Substitution series for a minibinder against a DUF306 protein

The target is a DUF306 domain-containing protein from Pseudomonadota.

Target sequence: MDFQSFLANGQVSVAFGTTYEALPEGFKTIRRHDIDKASGAFALYPDGIELLFEDGRLCLVQYEIARLGTLRLAGNIITGRTSLQDFKGYLDALRISYTECTQDDQQILVTTQHVKIYFENGMFATALKSW

Starting binder sequence: MSSEEYIQQLLKDVQKMAEELVAESPNAEKHAAIMVLMTEAIIKTMKENGEEMTEEAYKILKNKMKTDKRYAMEKVRREEAEAAEKNQ

Co-folded model of the target and the binder:
């Protein structure tokens, strides 16, 4: 699943609301990380990308840079040291529209496709989309 | 700090964040519990793999919890809005 397409188009390889049983066969060979059986919470990490299920249904897709190490955006290498300003420049170069806000001590960019991009101390931490 | 001390600090951090969620909305209890349980599951997986909680791992996980807390609150607010629509 391509990070640039995720940011630009909100593209995910599995539809939100999908149950584990309905997943394509390739996903069922991935280690399932159970969190809580009563609430139906578990996660899969295909290629290091977090797929979080709640009530047995996919509800969050997250690209966490600490887990992934590096990503690519607009031909640039993205790491946990990529600054907010550089990230904005890459989004601008790709014509990906976003708004910016600050909550607590985090800076957040929200794309028009509802991908939220979080920065800690001005450095890229994670990008996620929720159901 | 030792690995165990970082683990205990991480558990205290997530419990505080869970309490903050419920203080923002009592409807957040389920999502707050999931956040705590996810953190416990991550720690369990680290121990099963023979991995230690380093300072770097602790900082990474604490940042993940902050992001997860915001996700949880957004989900709670969405559920509240949906419930309000159904009661109208």
């Amino acid at each position: 699943m391509d990070f640039q397409s995720f940011l630009a188009n909100g593209q995910v390889s599995v539809a939100f609301g999908t149950t584990y049983e309905a997943l394509p066969e390739g996903f069922k060979t991935i280690r399932r990380h159970d969190i809580d059986k009563a609430s139906g919470a578990f996660a899969l990490y295909p290629d290091g990308i977090e797929l979080l299920f709640e009530d047995g249904r996919l509800c969050l897709v997250q690209y966490e840079i600490a887990r992934l190490g590096t990503l690519r955006l607009a031909g640039n290498i993205i790491t946990g040291r990529t600054s907010l300003q550089d990230f904005k420049g890459y989004l601008d170069a790709l014509r990906i529209s976003y708004t910016e806000c600050t909550q607590d001590d985090q800076q957040i960019l929200v794309t028009t496709q509802h991908v939220k991009i979080y920065f800690e101390n001005g450095m890229f931490a994670t990008a996620l989309k929720s159901w | 700090m030792s690995s165990e001390e970082y683990i205990q600090q991480l558990l205290k951090d997530v419990q505080k964040m869970a309490e903050e969620l419920v203080a923002e909305s009592p409807n957040a209890e389920k999502h707050a519990a999931i956040m705590v349980l996810m953190t416990e599951a991550i720690i369990k997986t680290m121990k099963e793999n023979g991995e230690e909680m380093t300072e770097e791992a602790y900082k990474i996980l604490k940042n993940k919890m902050k992001t997860d807390k915001r996700y949880a609150m957004e989900k709670v607010r969405r559920e509240e809005a949906e419930a309000a629509e159904k009661n109208q």

All structures and binding effects described here are computed predictions, not measurements.

Mutant 1 carries E74H, in the binder's third helix, where E74 lies against target K116 and forms a salt bridge with it. The result is a predicted loss relative to the starting design. The mutant cannot be placed reliably on the target, so its contacts are unknown. A mostly neutral histidine probably cannot replace the negative charge that pairs with the lysine.

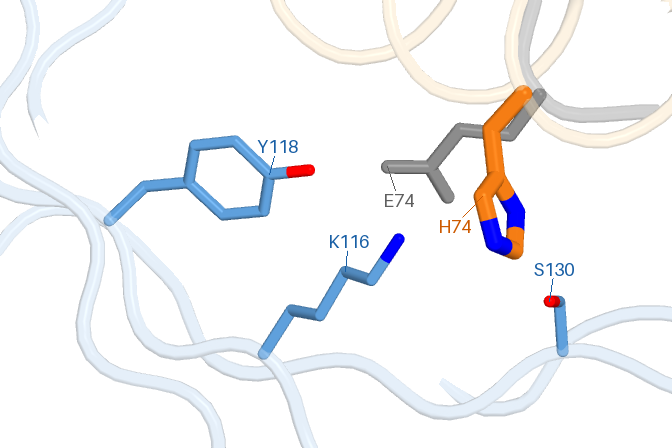
E74H overlaid on the earlier pose, with the old side chain in gray, the new one in orange and target K116, Y118 and S130 in blue. Dashes in these pictures mark polar contacts in a single prediction; the description keeps to bonds found in a majority of the models.

Mutant 2 has M38I, in the second helix. M38 rests on a hydrophobic patch formed by target I35 and L52. This mutant underperforms the starting design in silico, and its binding mode is uncertain. Isoleucine is also hydrophobic, but it is shorter and branches near the backbone, so it may not reach into the patch as a flexible methionine does.

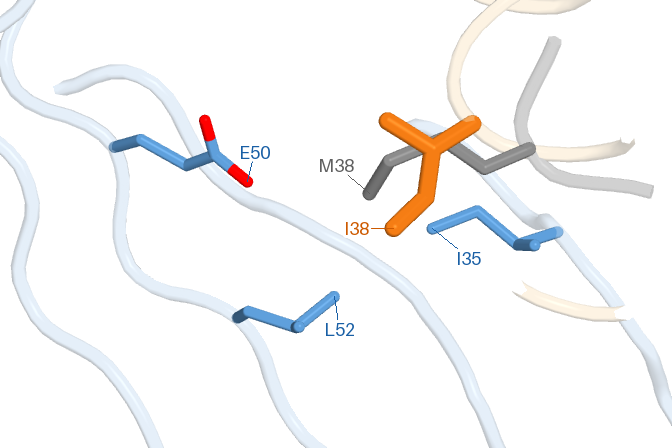
M38I with target I35, E50 and L52.

Mutant 3 introduces N63L in the third helix, where the asparagine touches target E120. Predicted binding is essentially unchanged, and the substitution is not kept. Leucine retains the contact with target E120 and adds one with target A125, which suggests that a little more nonpolar contact counts for little here.

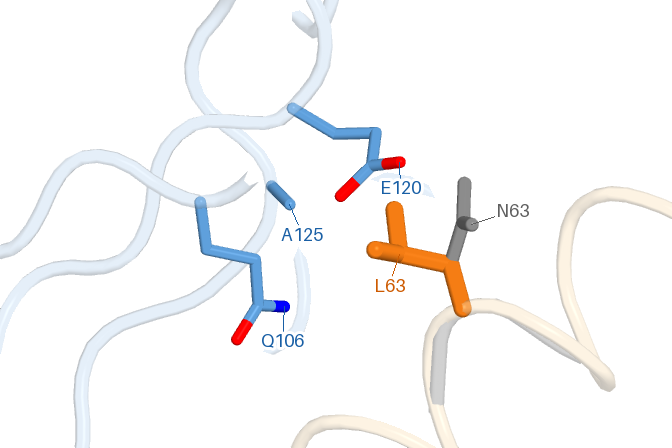
N63L with target Q106, E120 and A125.

Mutant 4 carries A41N. Binder A41, in the second helix, has no consistent contact with the target. The substitution is predicted to diminish binding sharply. No dependable complex emerges, and the contacts do not explain the loss. One possibility is that this position has room only for a small side chain, so a larger polar one disturbs the interface or the binder's own fold.

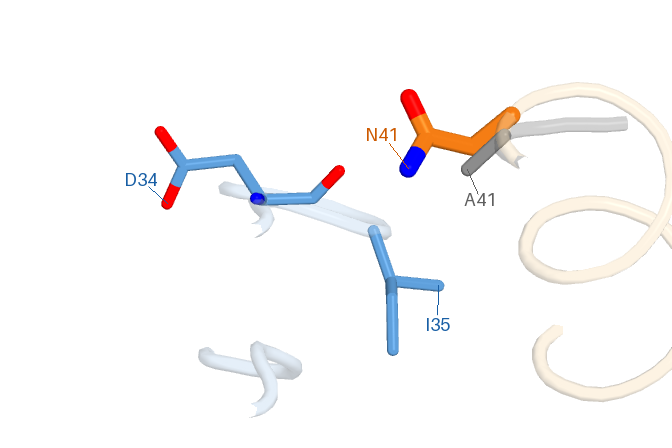
A41N overlaid on the earlier pose, with target D34 and I35.

Mutant 5 has K64H, in the third helix. Binder K64 forms a salt bridge with target E50 and lies alongside target E64. The mutant underperforms in silico, with no well-defined placement on the target. A long, positively charged lysine suits this pair of acidic residues, and histidine likely lacks both the reach and the charge.

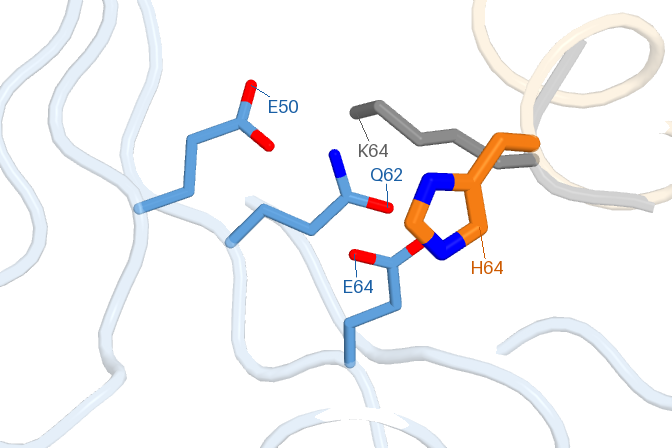
K64H overlaid on the earlier pose, with target E50, Q62 and E64.

In mutant 6, K30Q replaces a second-helix lysine that touches target S39 and pairs with target D55. A predicted loss follows, and the bound arrangement is uncertain. Glutamine is fairly long and polar but uncharged, so the salt bridge is probably what makes lysine preferable.

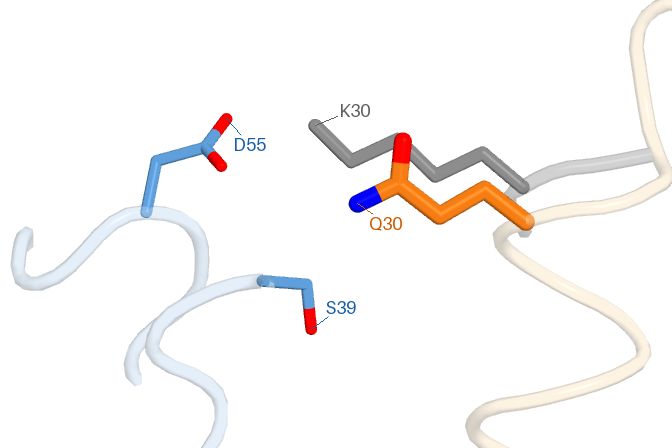
K30Q with target S39 and D55.

Mutant 7 carries L37R, in the second helix, where the leucine sits against target D36. The substitution is predicted to diminish binding. Arginine could in principle pair with the aspartate, but there is no trustworthy structure to show whether it does. The position may need a nonpolar surface even though its neighbor on the target is charged.

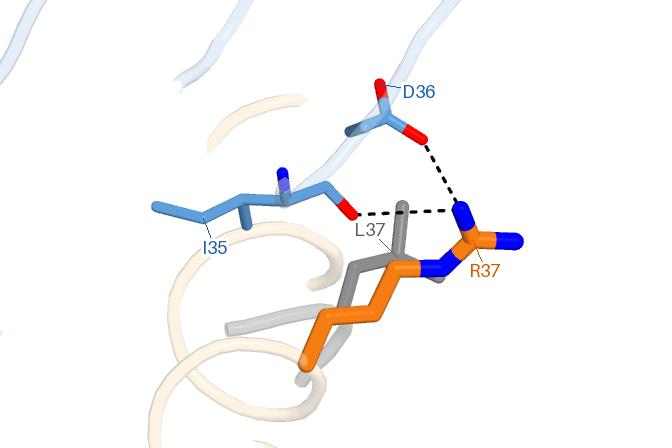
L37R with target I35 and D36.

Mutant 8 has I34V, which shortens a second-helix side chain in contact with target A41. It underperforms the starting design in silico, so that design remains the running best. The new contacts cannot be assigned with confidence. Valine is only one carbon smaller, which suggests that this spot depends on a close fit.

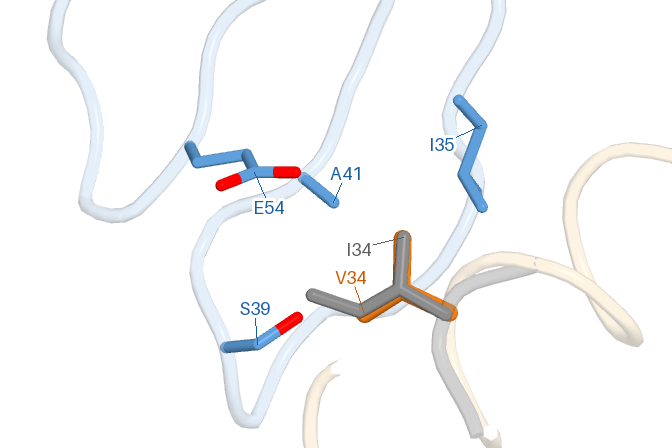
I34V with target I35, S39, A41 and E54.

Mutant 9 introduces A33R in the second helix, at an alanine with no lasting target contact. This gives a predicted gain, and the mutant becomes the running best. R33 forms a salt bridge with target D36, and binder L37, a helical turn away, now also touches target I35. The gain plausibly comes from reaching the aspartate while leaving the neighboring leucine in place, something L37R could not do.

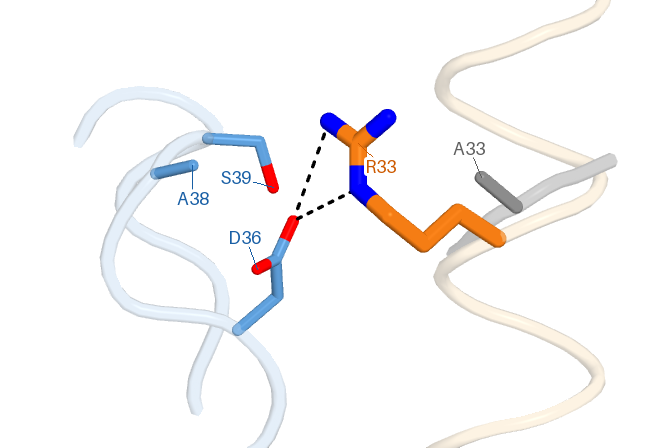
A33R with target D36, A38 and S39.

Mutant 10 repeats K64H, now in the design carrying A33R. Binder K64 still pairs with target E50 and touches target E64. The predicted loss against the running best is large, and again the complex is poorly defined. The added salt bridge on the second helix apparently cannot make up for removing the lysine from this acidic patch.

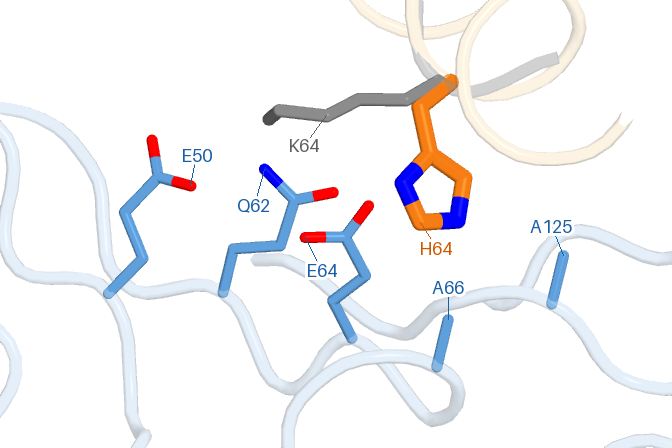
K64H overlaid on the pose of the A33R design, with target E50, Q62, E64, A66 and A125.

Mutant 11 carries R70T, in the third helix. In the running best, R70 hydrogen-bonds to target Q103 and lies against target Q103, I108 and Y118. The mutant outperforms the running best in silico, and R70T is carried forward. T70 still touches target Q103 and Y118 and makes a hydrogen bond to target Q106. Nearby, binder K69 gains a salt bridge with target D104, and binder E74 settles against target K116. A compact polar residue may fit here more easily than arginine and let its neighbors engage.

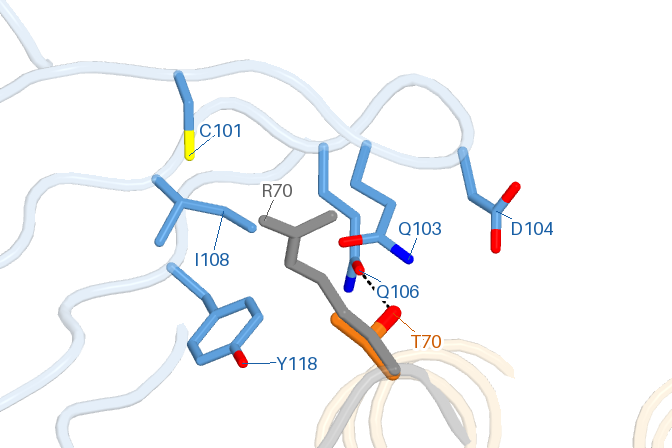
R70T with target C101, Q103, D104, Q106, I108 and Y118.

In mutant 12, Y71E replaces the next residue along the third helix, a tyrosine resting on target L60 and S130. The substitution is predicted to boost binding greatly and joins A33R and R70T in the running best. E71 forms a salt bridge with target K116, hydrogen-bonds to target Y118, and lies against both of these and target L128. Binder K69 loses its salt bridge with target D104, and binder E74 loses its close packing against target K116. A carboxylate that can engage both a lysine and a tyrosine hydroxyl seems to be worth much more than those contacts and the aromatic ring together.

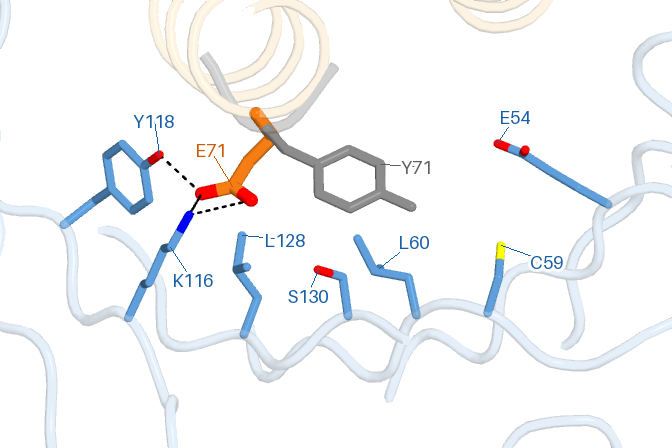
Y71E with target E54, C59, L60, K116, Y118, L128 and S130.

Mutant 13 has T45E, at a second-helix threonine that only grazes target R31 and H33. It performs on a par with the running best in silico and is not retained. E45 does form a salt bridge with target R31. That arginine already has a partner in binder E48, so a second may add too little to offset the cost of taking a charge partly out of water.

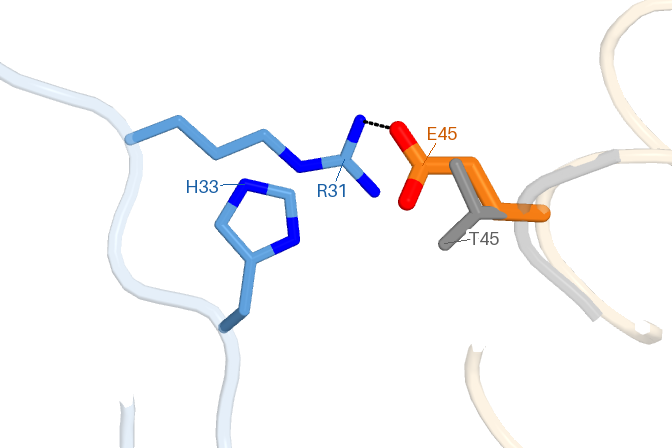
T45E with target R31 and H33.

Mutant 14 carries D68Y, at a third-helix aspartate that makes no persistent contact with the target. The outcome is a predicted gain, making this the running best. Y68 lies against target L52 and hydrogen-bonds to target E54, which also gains a hydrogen bond from binder H31. Binder K66 trades its salt bridge with target D105 for contact with target D104, including a hydrogen bond to that residue's backbone, and binder T70 loses its hydrogen bond to target Q106. The gain could come from the new contacts, from removing a negative charge near target E54, or from both.

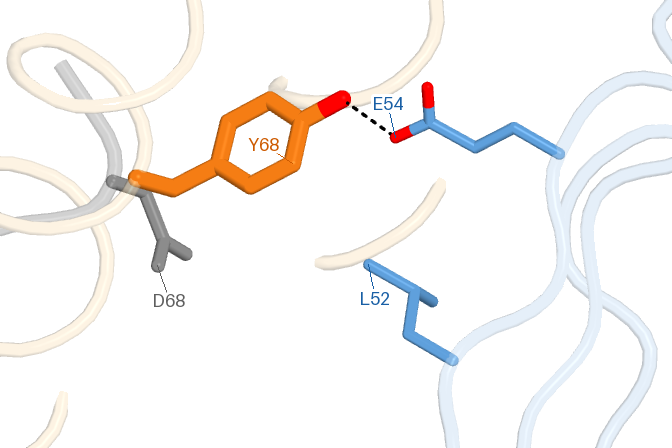
D68Y with target L52 and E54.

Mutant 15 introduces T67I in the third helix, where the threonine hydrogen-bonds to target Q106 and touches target Y118. There is no appreciable predicted change, so T67 stays. Isoleucine contacts target Y118 and T126, while binder T70 takes over the hydrogen bond to target Q106. Target D104 loses its packing with binder K66 and its salt bridge with binder K69, a pairing that comes and goes across these designs. The gains and losses appear to cancel.

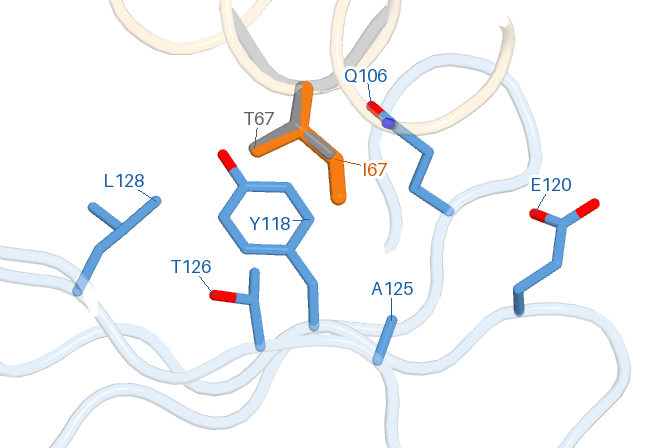
T67I with target Q106, Y118, E120, A125, T126 and L128.

Mutant 16 has Y68R, replacing the tyrosine that touches target L52 and hydrogen-bonds to target E54. Predicted binding holds level, and the running best keeps Y68. Arginine forms a salt bridge with target E54 but does not retain the contact with target L52. Also lost are the hydrogen bond from binder H31 to target E54 and the packing of binder K30 and K66 against target S39 and D104, respectively. The new charge pair may compensate, or these particular contacts may matter little.

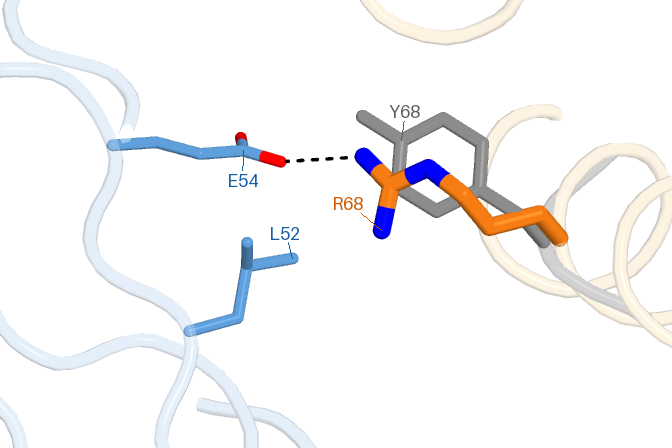
Y68R with target L52 and E54.

Mutant 17 carries Y68S, putting a small polar residue in place of the same tyrosine beside target L52 and E54. It roughly matches the running best in silico and is not carried forward. Serine makes no stable contact with the target, and the hydrogen bonds from binder H31 to target E54 and from binder E71 to target S130 disappear. Since tyrosine, arginine and serine fare alike, the predicted gain from D68Y probably owes more to removing the aspartate near target E54 than to anything the ring adds.

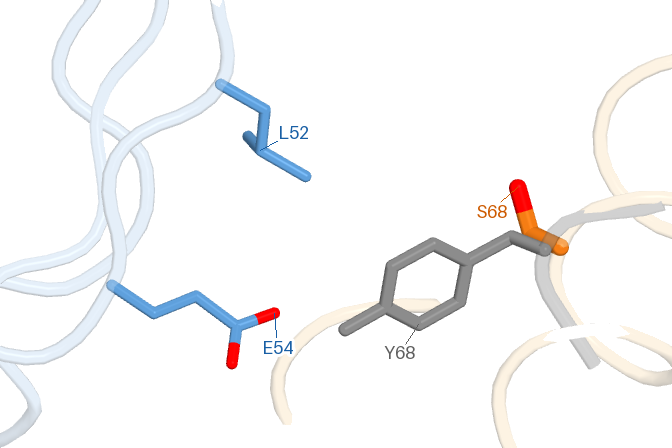
Y68S with target L52 and E54.

In mutant 18, L37F enlarges the second-helix leucine that lies against target I35 and D36. The substitution is predicted to be neutral, and L37 is retained. Phenylalanine touches the same target residues, and binder I34 picks up a contact with target S39. Together with the predicted loss for L37R in the starting design, this suggests that nonpolar character matters more here than exact size.

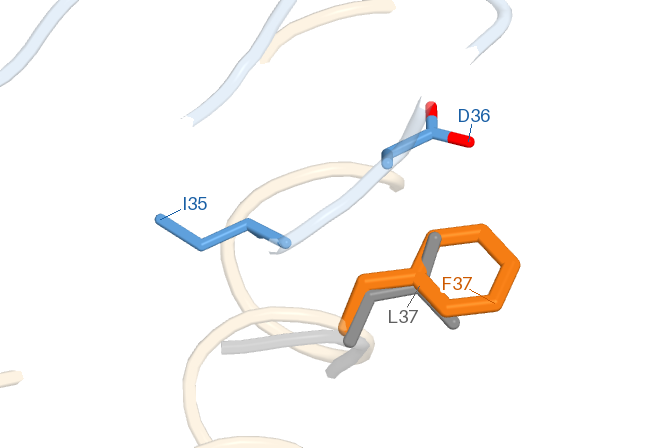
L37F with target I35 and D36.

The best design overall is mutant 14, which carries A33R, D68Y, R70T and Y71E. It far outperforms the starting design in silico, and its interface is predicted with confidence.

Final binder sequence: MSSEEYIQQLLKDVQKMAEELVAESPNAEKHARIMVLMTEAIIKTMKENGEEMTEEAYKILKNKMKTYKTEAMEKVRREEAEAAEKNQ

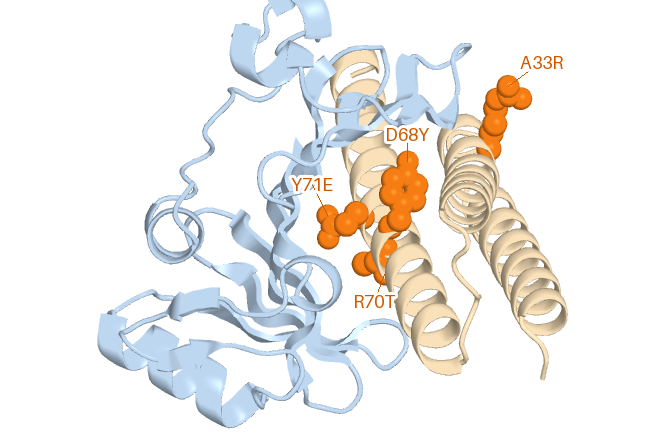
The final complex, with the target in pale blue, the binder in pale orange and the side chains that differ from the starting design as orange spheres.

Against this target, the predictions favor a binder that lays its second and third helices across the target's strands, combining closely fitted hydrophobic residues with matched charges. On the second helix, they favor I34 against target A41, M38 against target I35 and L52, and leucine or phenylalanine at position 37. Binder position 41 does much better as alanine than as asparagine, although it makes no steady contact.

Much of the target's binding surface is acidic, and the predictions favor positive side chains facing it: binder K30 at target D55, binder R33 at target D36, and binder K64 at target E50 and E64. Around target K116 the preference reverses, with glutamates favored at binder positions 71 and 74. E71, which also hydrogen-bonds to target Y118 and S130 in the final design, brings the largest predicted gain of the series. Beside it, threonine is preferred to arginine at position 70.

The predictions argue against aspartate at binder position 68, where tyrosine, arginine and serine serve about equally well. They also argue against removing the charges at positions 30, 64 and 74, shortening the side chains at 34 and 38, and placing arginine at 37. Positions 45, 63 and 67 tolerate the substitutions tried, but the new contacts there bring no predicted gain in binding.